Client: The target is the Filamentation induced by cAMP protein Fic-like C-terminal domain-containing protein from Tissierellales.

Target sequence: MIAKSSEHDGEHDGEHDEIQDITAKLLKFCKEPKTRVEIQEFLEIKSRSYLSQKILRPLIKGELLKLTIPDKPTSKNQKYYSNR

Starting antibody Fv: VH: DVQLQESGPSLVKPSQTLSLTCSVTGDSVDDGEWSWIRKFPGNRLEYMGFVDEDGFISYNPSLKSRISITRDTSKNQYYLDLNSVTTEDTATYYCANLVDGYWGQGTLVTVSA VL: DIVLTQSPATLSVTPGNSVSLSCRASQSLRTSIHWYQQKSHESPRLLIKYASTLHSGIPSRFSGSGSGTDFTLSINSVETEDFGMYFCQQDNDDRYTFGGGTKLEIK

Consultant: Every structure and binding effect we discuss is a computed prediction, not a measurement.

Client: I number each chain sequentially, with H: for heavy, L: for light and no prefix for the target. H:Asp54 forms salt bridges with Arg36 and Arg48. If we introduce H:Asp54Glu, should we expect the binder to improve?

Consultant: Yes, a large improvement is expected, and this design becomes the reference, our running best. Glutamate keeps both bridges. Its extra methylene may let the carboxylate reach the arginines more comfortably.

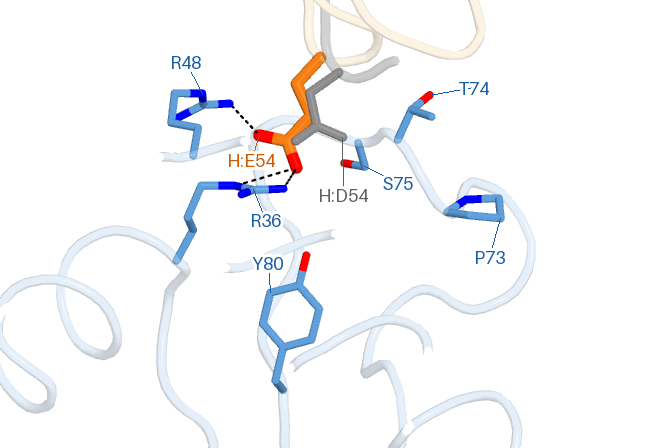
H:Asp54Glu near Arg36 and Arg48, with the old side chain gray, the new one orange and target residues blue. Dashes in these pictures mark polar contacts in a single prediction; the text goes by what most predictions agree on, which may be fewer bonds.

Client: H:Asp52 pairs with Arg48, H:Glu53 rests against Thr74, L:Ser32 grazes target Tyr50, and L:Asp94 lies against Arg48, hydrogen-bonding to its backbone. Characterise the outcome of H:Asp52Thr, H:Glu53Leu, L:Ser32Arg and L:Asp94Tyr.

Consultant: Predicted binding is greatly impaired, and no reliable binding geometry emerges. Removing three acids while adding an arginine probably suits this basic surface poorly.

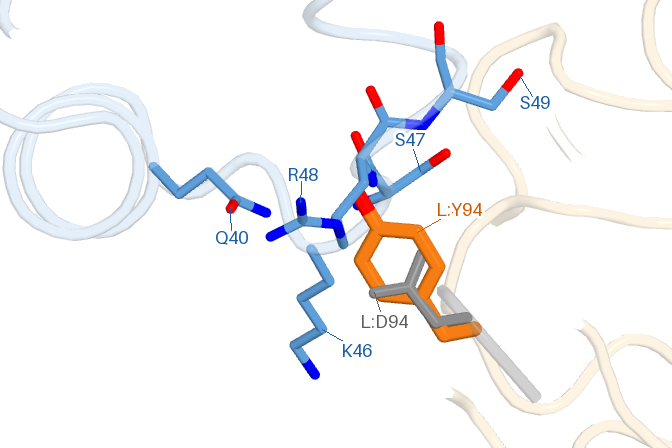
L:Asp94Tyr, overlaid on the earlier design's pose, near Lys46, Ser47 and Arg48.

Client: H:Asp31 forms a salt bridge with Arg57, while L:Thr31 touches and hydrogen-bonds to Glu15. What do H:Asp31Leu and L:Thr31Ile do to the strength of the complex?

Consultant: They are predicted to weaken it. The leucine sits against Thr74, the isoleucine against Glu15, and L:Tyr50 gains packing and a hydrogen bond with Gln53. In this setting, those gains may not repay the lost polar interactions.

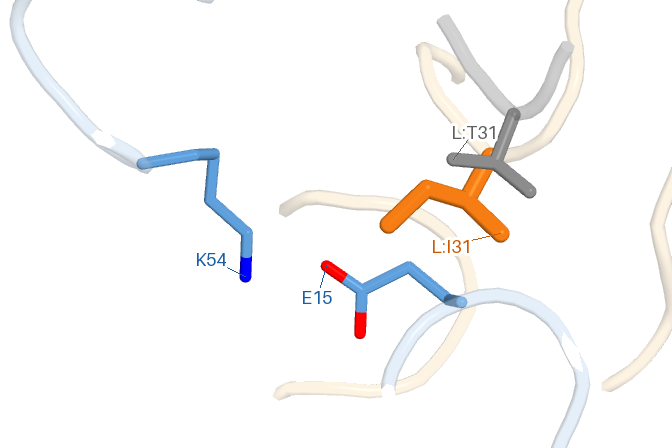
L:Thr31Ile with target Glu15 and Lys54.

Client: L:Tyr50, in CDR-L2, leans on target Tyr50 and Lys54. Does the L:Tyr50His variant still hold on as well as the reference?

Consultant: No, it is predicted to hold on far less well. Histidine touches the same residues, so the contacts alone don't explain this. Perhaps its smaller, more polar ring covers them less effectively.

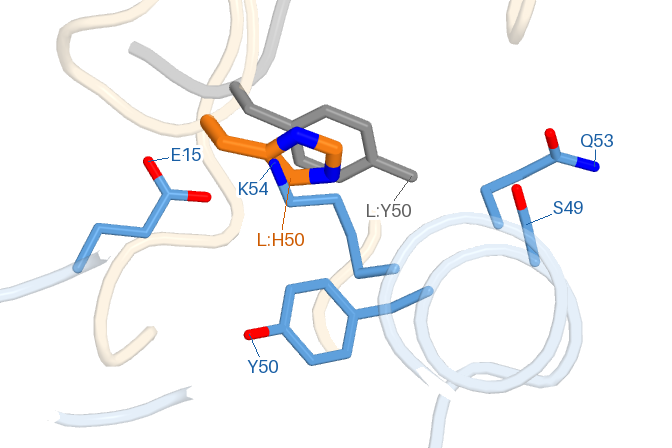
L:Tyr50His beside target Tyr50, Gln53 and Lys54.

Client: H:Asp31 pairs with Arg57 and H:Val99 rests on Gln53, while H:Glu33 brushes Ser49 and L:Asn92 brushes Lys46 and Ser47. Can you tell me whether H:Asp31Leu, H:Glu33Thr, H:Val99Asp and L:Asn92Tyr damage the interface?

Consultant: No, binding is predicted to benefit, and all four enter the reference. H:Asp99, in CDR-H3, stays against Gln53 and adds hydrogen bonds to it and Ser49. H:Leu31 only skims Thr74, and the other two keep their faint contacts. The new hydrogen bonds are a plausible reason, but no mutation is tested alone.

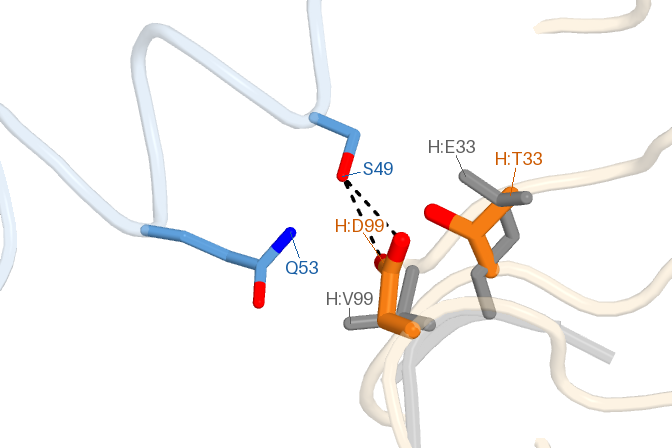
H:Val99Asp and H:Glu33Thr with Ser49 and Gln53.

Client: H:Asp52 pairs with Arg48, and H:Phe56 lies against that arginine. H:Thr33 grazes Ser49, as L:Asp93 does Lys46 and Ser47. Determine whether binding rises after H:Thr33Asn, H:Asp52Arg, H:Phe56Tyr and L:Asp93Glu.

Consultant: No, predicted binding falls sharply, and the antibody cannot be placed with confidence. The likeliest suspect is H:Arg52, which would put a positive charge beside Arg48.

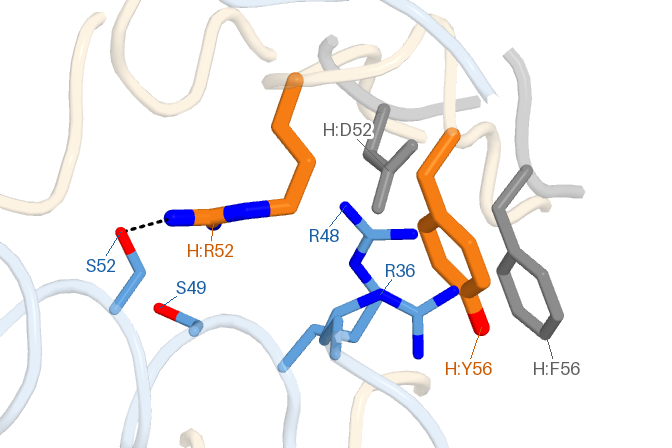
H:Asp52Arg and H:Phe56Tyr near Arg36 and Arg48.

Client: H:Glu53 bridges Arg36 and Arg57, and H:Glu54 bridges Arg36 and Arg48; both touch Thr74. H:Asp99 bonds to Ser49 and Gln53, and L:Tyr50 meets target Tyr50 and Lys54. Should we expect improvement from H:Glu53His, H:Glu54Thr, H:Asp99His and L:Tyr50Trp?

Consultant: No, expect a steep decline, with no dependable structure to inspect. Stripping the acids probably removes much of the attraction to the arginines, and tryptophan's own effect cannot be separated.

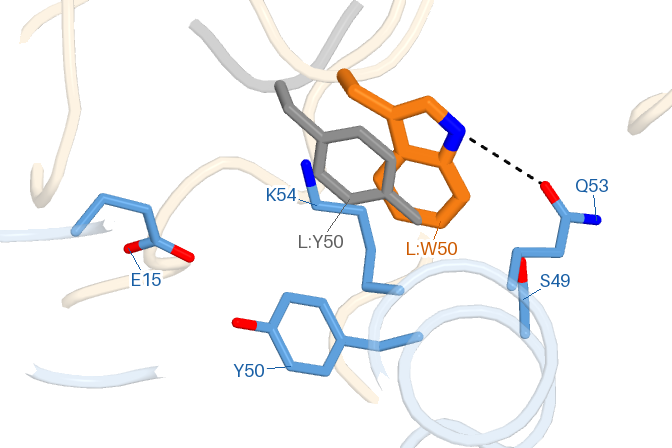
L:Tyr50Trp with target Tyr50, Gln53 and Lys54.

Client: H:Glu53 engages Arg36, Arg57 and Thr74, while H:Phe56 flanks Arg48. How would you characterise H:Glu53Asn with H:Phe56Lys?

Consultant: Modelled binding is severely impaired, leaving the new contacts uncertain. Asparagine cannot form salt bridges, and lysine may repel the arginine that the aromatic ring accommodates.

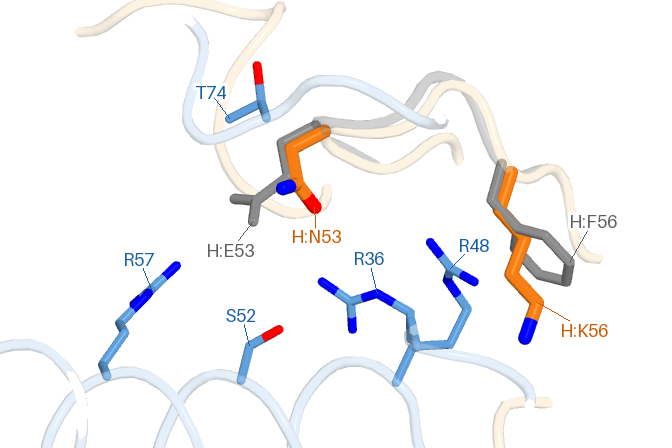
H:Glu53Asn and H:Phe56Lys, superimposed on the earlier pose, near Arg36, Arg48 and Arg57.

Client: L:Arg30 pairs with Glu18, and L:Asp94 bonds to the Arg48 backbone. H:Leu31 skims Thr74, and L:Tyr92 skims Lys46 and Ser47. What do H:Leu31Gln, L:Arg30Lys, L:Tyr92Leu and L:Asp94Trp do to the complex?

Consultant: They weaken it greatly in the prediction, which settles on no trustworthy arrangement. Tryptophan may both forfeit the backbone hydrogen bond and crowd Arg48, though the other mutations could contribute.

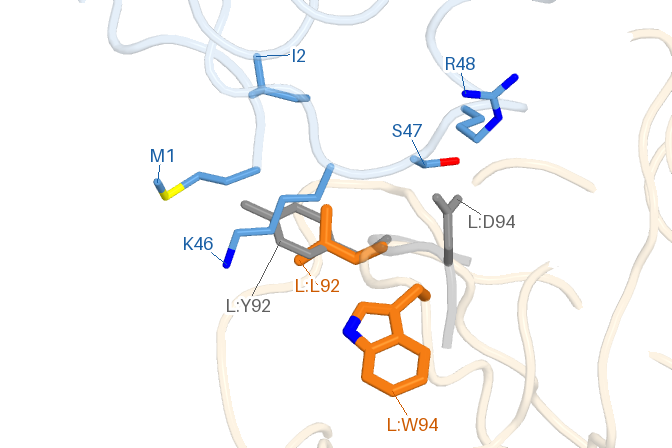
L:Asp94Trp and L:Tyr92Leu, laid over the earlier pose, beside Lys46, Ser47 and Arg48.

Client: H:Glu53 and H:Glu54 together engage Arg36, Arg48 and Arg57. H:Asp30 lightly touches Thr74, as L:Asp93 does Lys46 and Ser47. Does a design with H:Asp30Ala, H:Glu53Gln, H:Glu54Gln and L:Asp93Thr hold on as well?

Consultant: No, its expected hold is far weaker, and its placement is unresolved. Four negative charges disappear. Since glutamine roughly preserves glutamate's shape, this suggests that shape without charge is insufficient here.

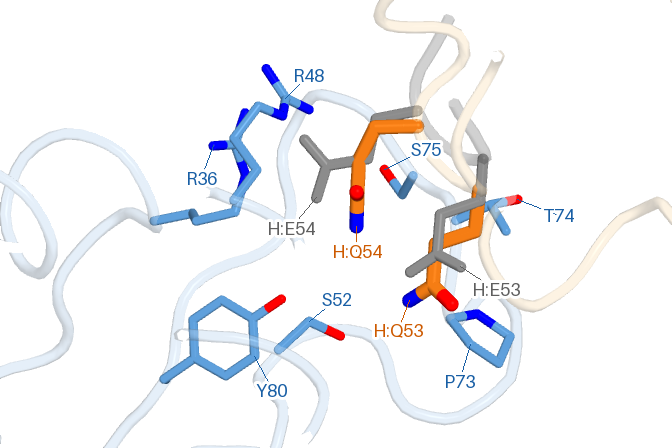
H:Glu54Gln and H:Glu53Gln near Arg36, Arg48 and Thr74.

Client: H:Ile57 has no persistent target contact, and L:Thr31 now only grazes Glu15. Can you tell me whether H:Ile57Thr and L:Thr31Ile damage the interface?

Consultant: No, predicted binding benefits, and both join the reference. Neither new residue steadily touches the target, while H:Glu53 loses its bridge to Arg36 and H:Glu54 its packing there, so the contacts don't explain the gain. L:Thr31Ile also appears in an earlier losing pair, a reminder that a combination's outcome need not describe each member.

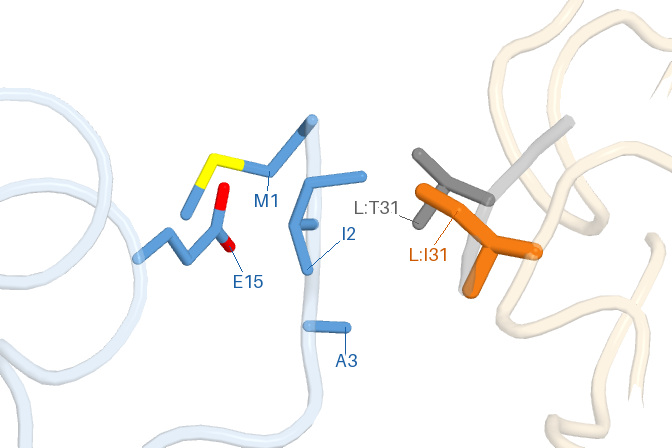
L:Thr31Ile with target Met1, Ile2, Ala3 and Glu15.

Client: H:Gly32 brushes Arg57, L:Arg30 now lacks a steady partner, L:Tyr50 lies against target Tyr50 and Lys54, and L:Tyr92 rests on Lys46. Does binding rise after H:Gly32Leu, L:Arg30Ile, L:Tyr50Asp and L:Tyr92Gln?

Consultant: No, computed binding falls a long way. L:Asp50 gains a salt bridge to Lys54, but the packing of both tyrosines is lost. H:Leu32 skims Gln53, and H:Glu53 switches from Arg57 to Arg36. A new charge pair apparently cannot make up for these losses.

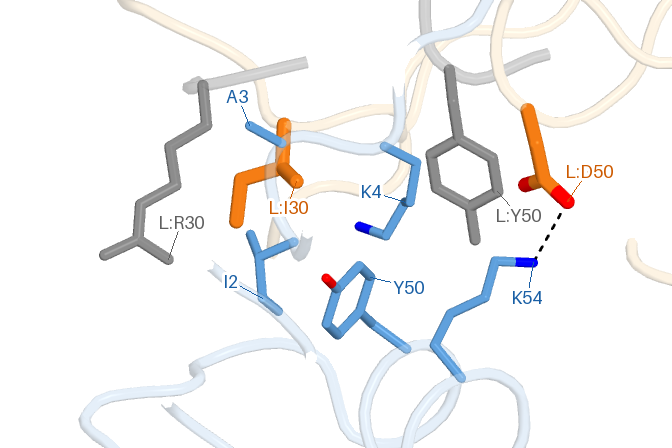
L:Tyr50Asp and L:Arg30Ile with target Lys4, Tyr50 and Lys54.

Client: H:Glu53 pairs with Arg57 and rests against Thr74. If we introduce H:Glu53Asn alone, should we expect improvement?

Consultant: No, expect a large decline. Asparagine loses the salt bridge and scarcely reaches Thr74. This mutation isolates the position, and suggests that glutamate's charge, reach or both matter.

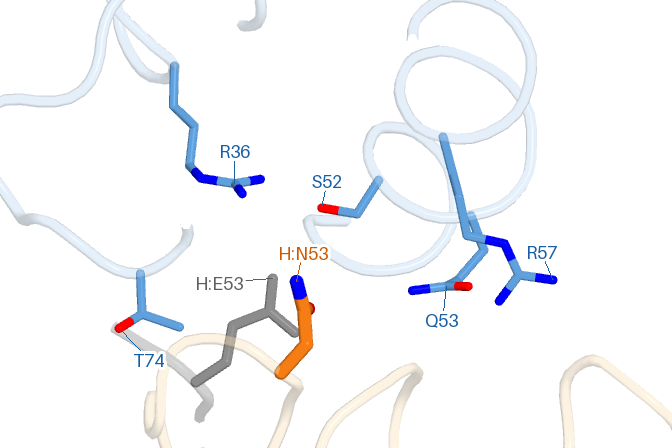
H:Glu53Asn near Arg36, Arg57 and Thr74.

Client: H:Asp99 hydrogen-bonds to Ser49 and Gln53, and L:Asp94 to the Arg48 backbone. H:Asp30 grazes Thr74, and L:Asp93 grazes Lys46 and Ser47. Characterise H:Asp30Glu, H:Asp99Tyr, L:Asp93Glu and L:Asp94Ser.

Consultant: Predicted binding is heavily impaired, without a convincing model of the complex. The two peripheral mutations conserve charge, so replacing the hydrogen-bonding aspartates seems the likelier cause.

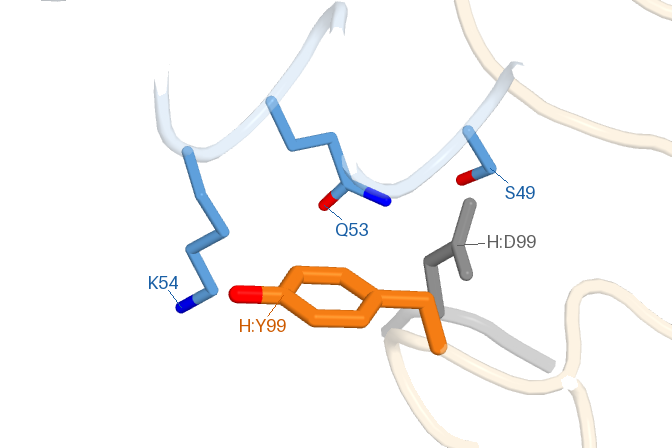
H:Asp99Tyr, placed on the earlier pose, beside Ser49, Gln53 and Lys54.

Client: H:Gly32 skims Arg57, H:Asp99 bonds to Ser49 and Gln53, L:Ser28 has no stable contact, and L:Tyr92 meets Lys46. What do H:Gly32Arg, H:Asp99Gly, L:Ser28Leu and L:Tyr92Lys do to the complex's strength?

Consultant: They are expected to weaken it greatly. H:Gly99 and L:Leu28 make no lasting contact, L:Lys92 only brushes Lys46 and Ser47, and H:Arg32 sits close to Arg57. Repulsion and lost contacts probably outweigh new hydrogen bonds between the H:Leu31 backbone and Arg57, and between H:Glu53 and Ser52.

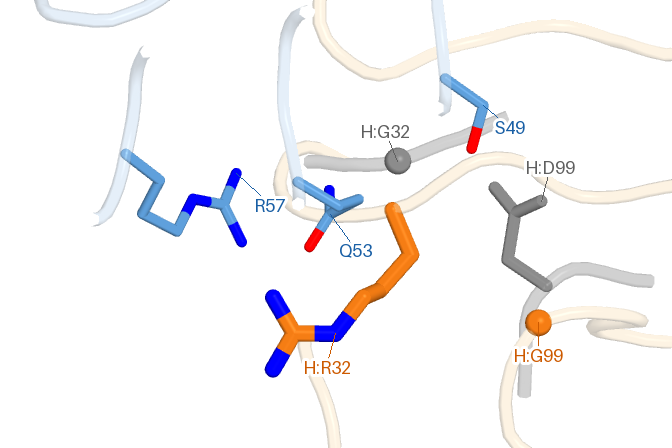
H:Asp99Gly and H:Gly32Arg with Ser49, Gln53 and Arg57.

Client: H:Gly32 grazes Arg57, H:Glu53 engages Arg57 and Thr74, L:Tyr50 leans on target Tyr50 and Lys54, and L:Tyr96 brushes Ser47 and Ser49. With H:Gly32Ile, H:Glu53Asp, L:Tyr50Phe and L:Tyr96Trp, does the antibody hold on as well?

Consultant: No, its predicted hold is much poorer, and it shifts on the target. H:Asp53 keeps Thr74 but pairs with Arg36, L:Phe50 adds contact with Gln53, H:Ile32 skims Arg36 and Ser52, and L:Trp96 disengages. Arg57 now bonds to H:Asp100 and the H:Asp30 backbone, and Gln53 to the H:Asp99 backbone. These contacts don't explain the loss, though a shorter acid and added bulk may force a poorer fit.

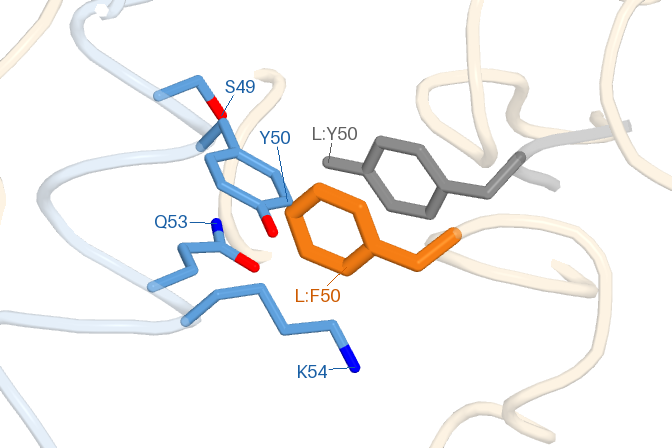
L:Tyr50Phe beside target Tyr50, Gln53 and Lys54.

Client: Which design is best overall?

Consultant: The reference carrying H:Asp31Leu, H:Glu33Thr, H:Asp54Glu, H:Ile57Thr, H:Val99Asp, L:Thr31Ile and L:Asn92Tyr. It is predicted to bind far better than the start, with a confidently modelled interface.

Its sequence: VH: DVQLQESGPSLVKPSQTLSLTCSVTGDSVDLGTWSWIRKFPGNRLEYMGFVDEEGFTSYNPSLKSRISITRDTSKNQYYLDLNSVTTEDTATYYCANLDDGYWGQGTLVTVSA VL: DIVLTQSPATLSVTPGNSVSLSCRASQSLRISIHWYQQKSHESPRLLIKYASTLHSGIPSRFSGSGSGTDFTLSINSVETEDFGMYFCQQDYDDRYTFGGGTKLEIK

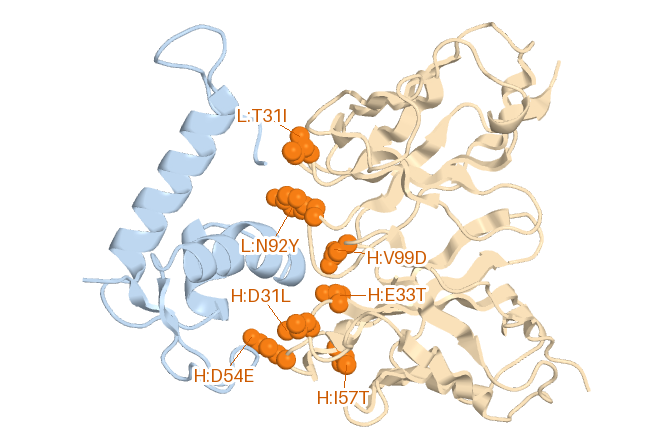
The whole final complex, target pale blue and binder pale orange, with side chains that differ from the start as orange spheres.

Client: What does this target want from a binder?

Consultant: The predictions favor an acidic CDR-H2 facing its arginines. Single mutations support H:Glu54, which bridges Arg36 and Arg48, over aspartate, and H:Glu53, which reaches Arg57, over asparagine. They also support L:Tyr50 over histidine against target Tyr50 and Lys54.

Evidence for the other positions comes from combinations and is less certain. It favors H:Asp52, aromatic H:Phe56 and L:Asp94 around Arg48, H:Asp99 hydrogen-bonding to Ser49 and Gln53, and L:Tyr92 against Lys46. L:Asp91 adds a backbone hydrogen bond to Ser47 but is never varied.

The predictions disfavor designs that neutralise the central acids, put positive charges beside the target's arginines, or replace the hydrogen-bonding aspartates with bulky rings.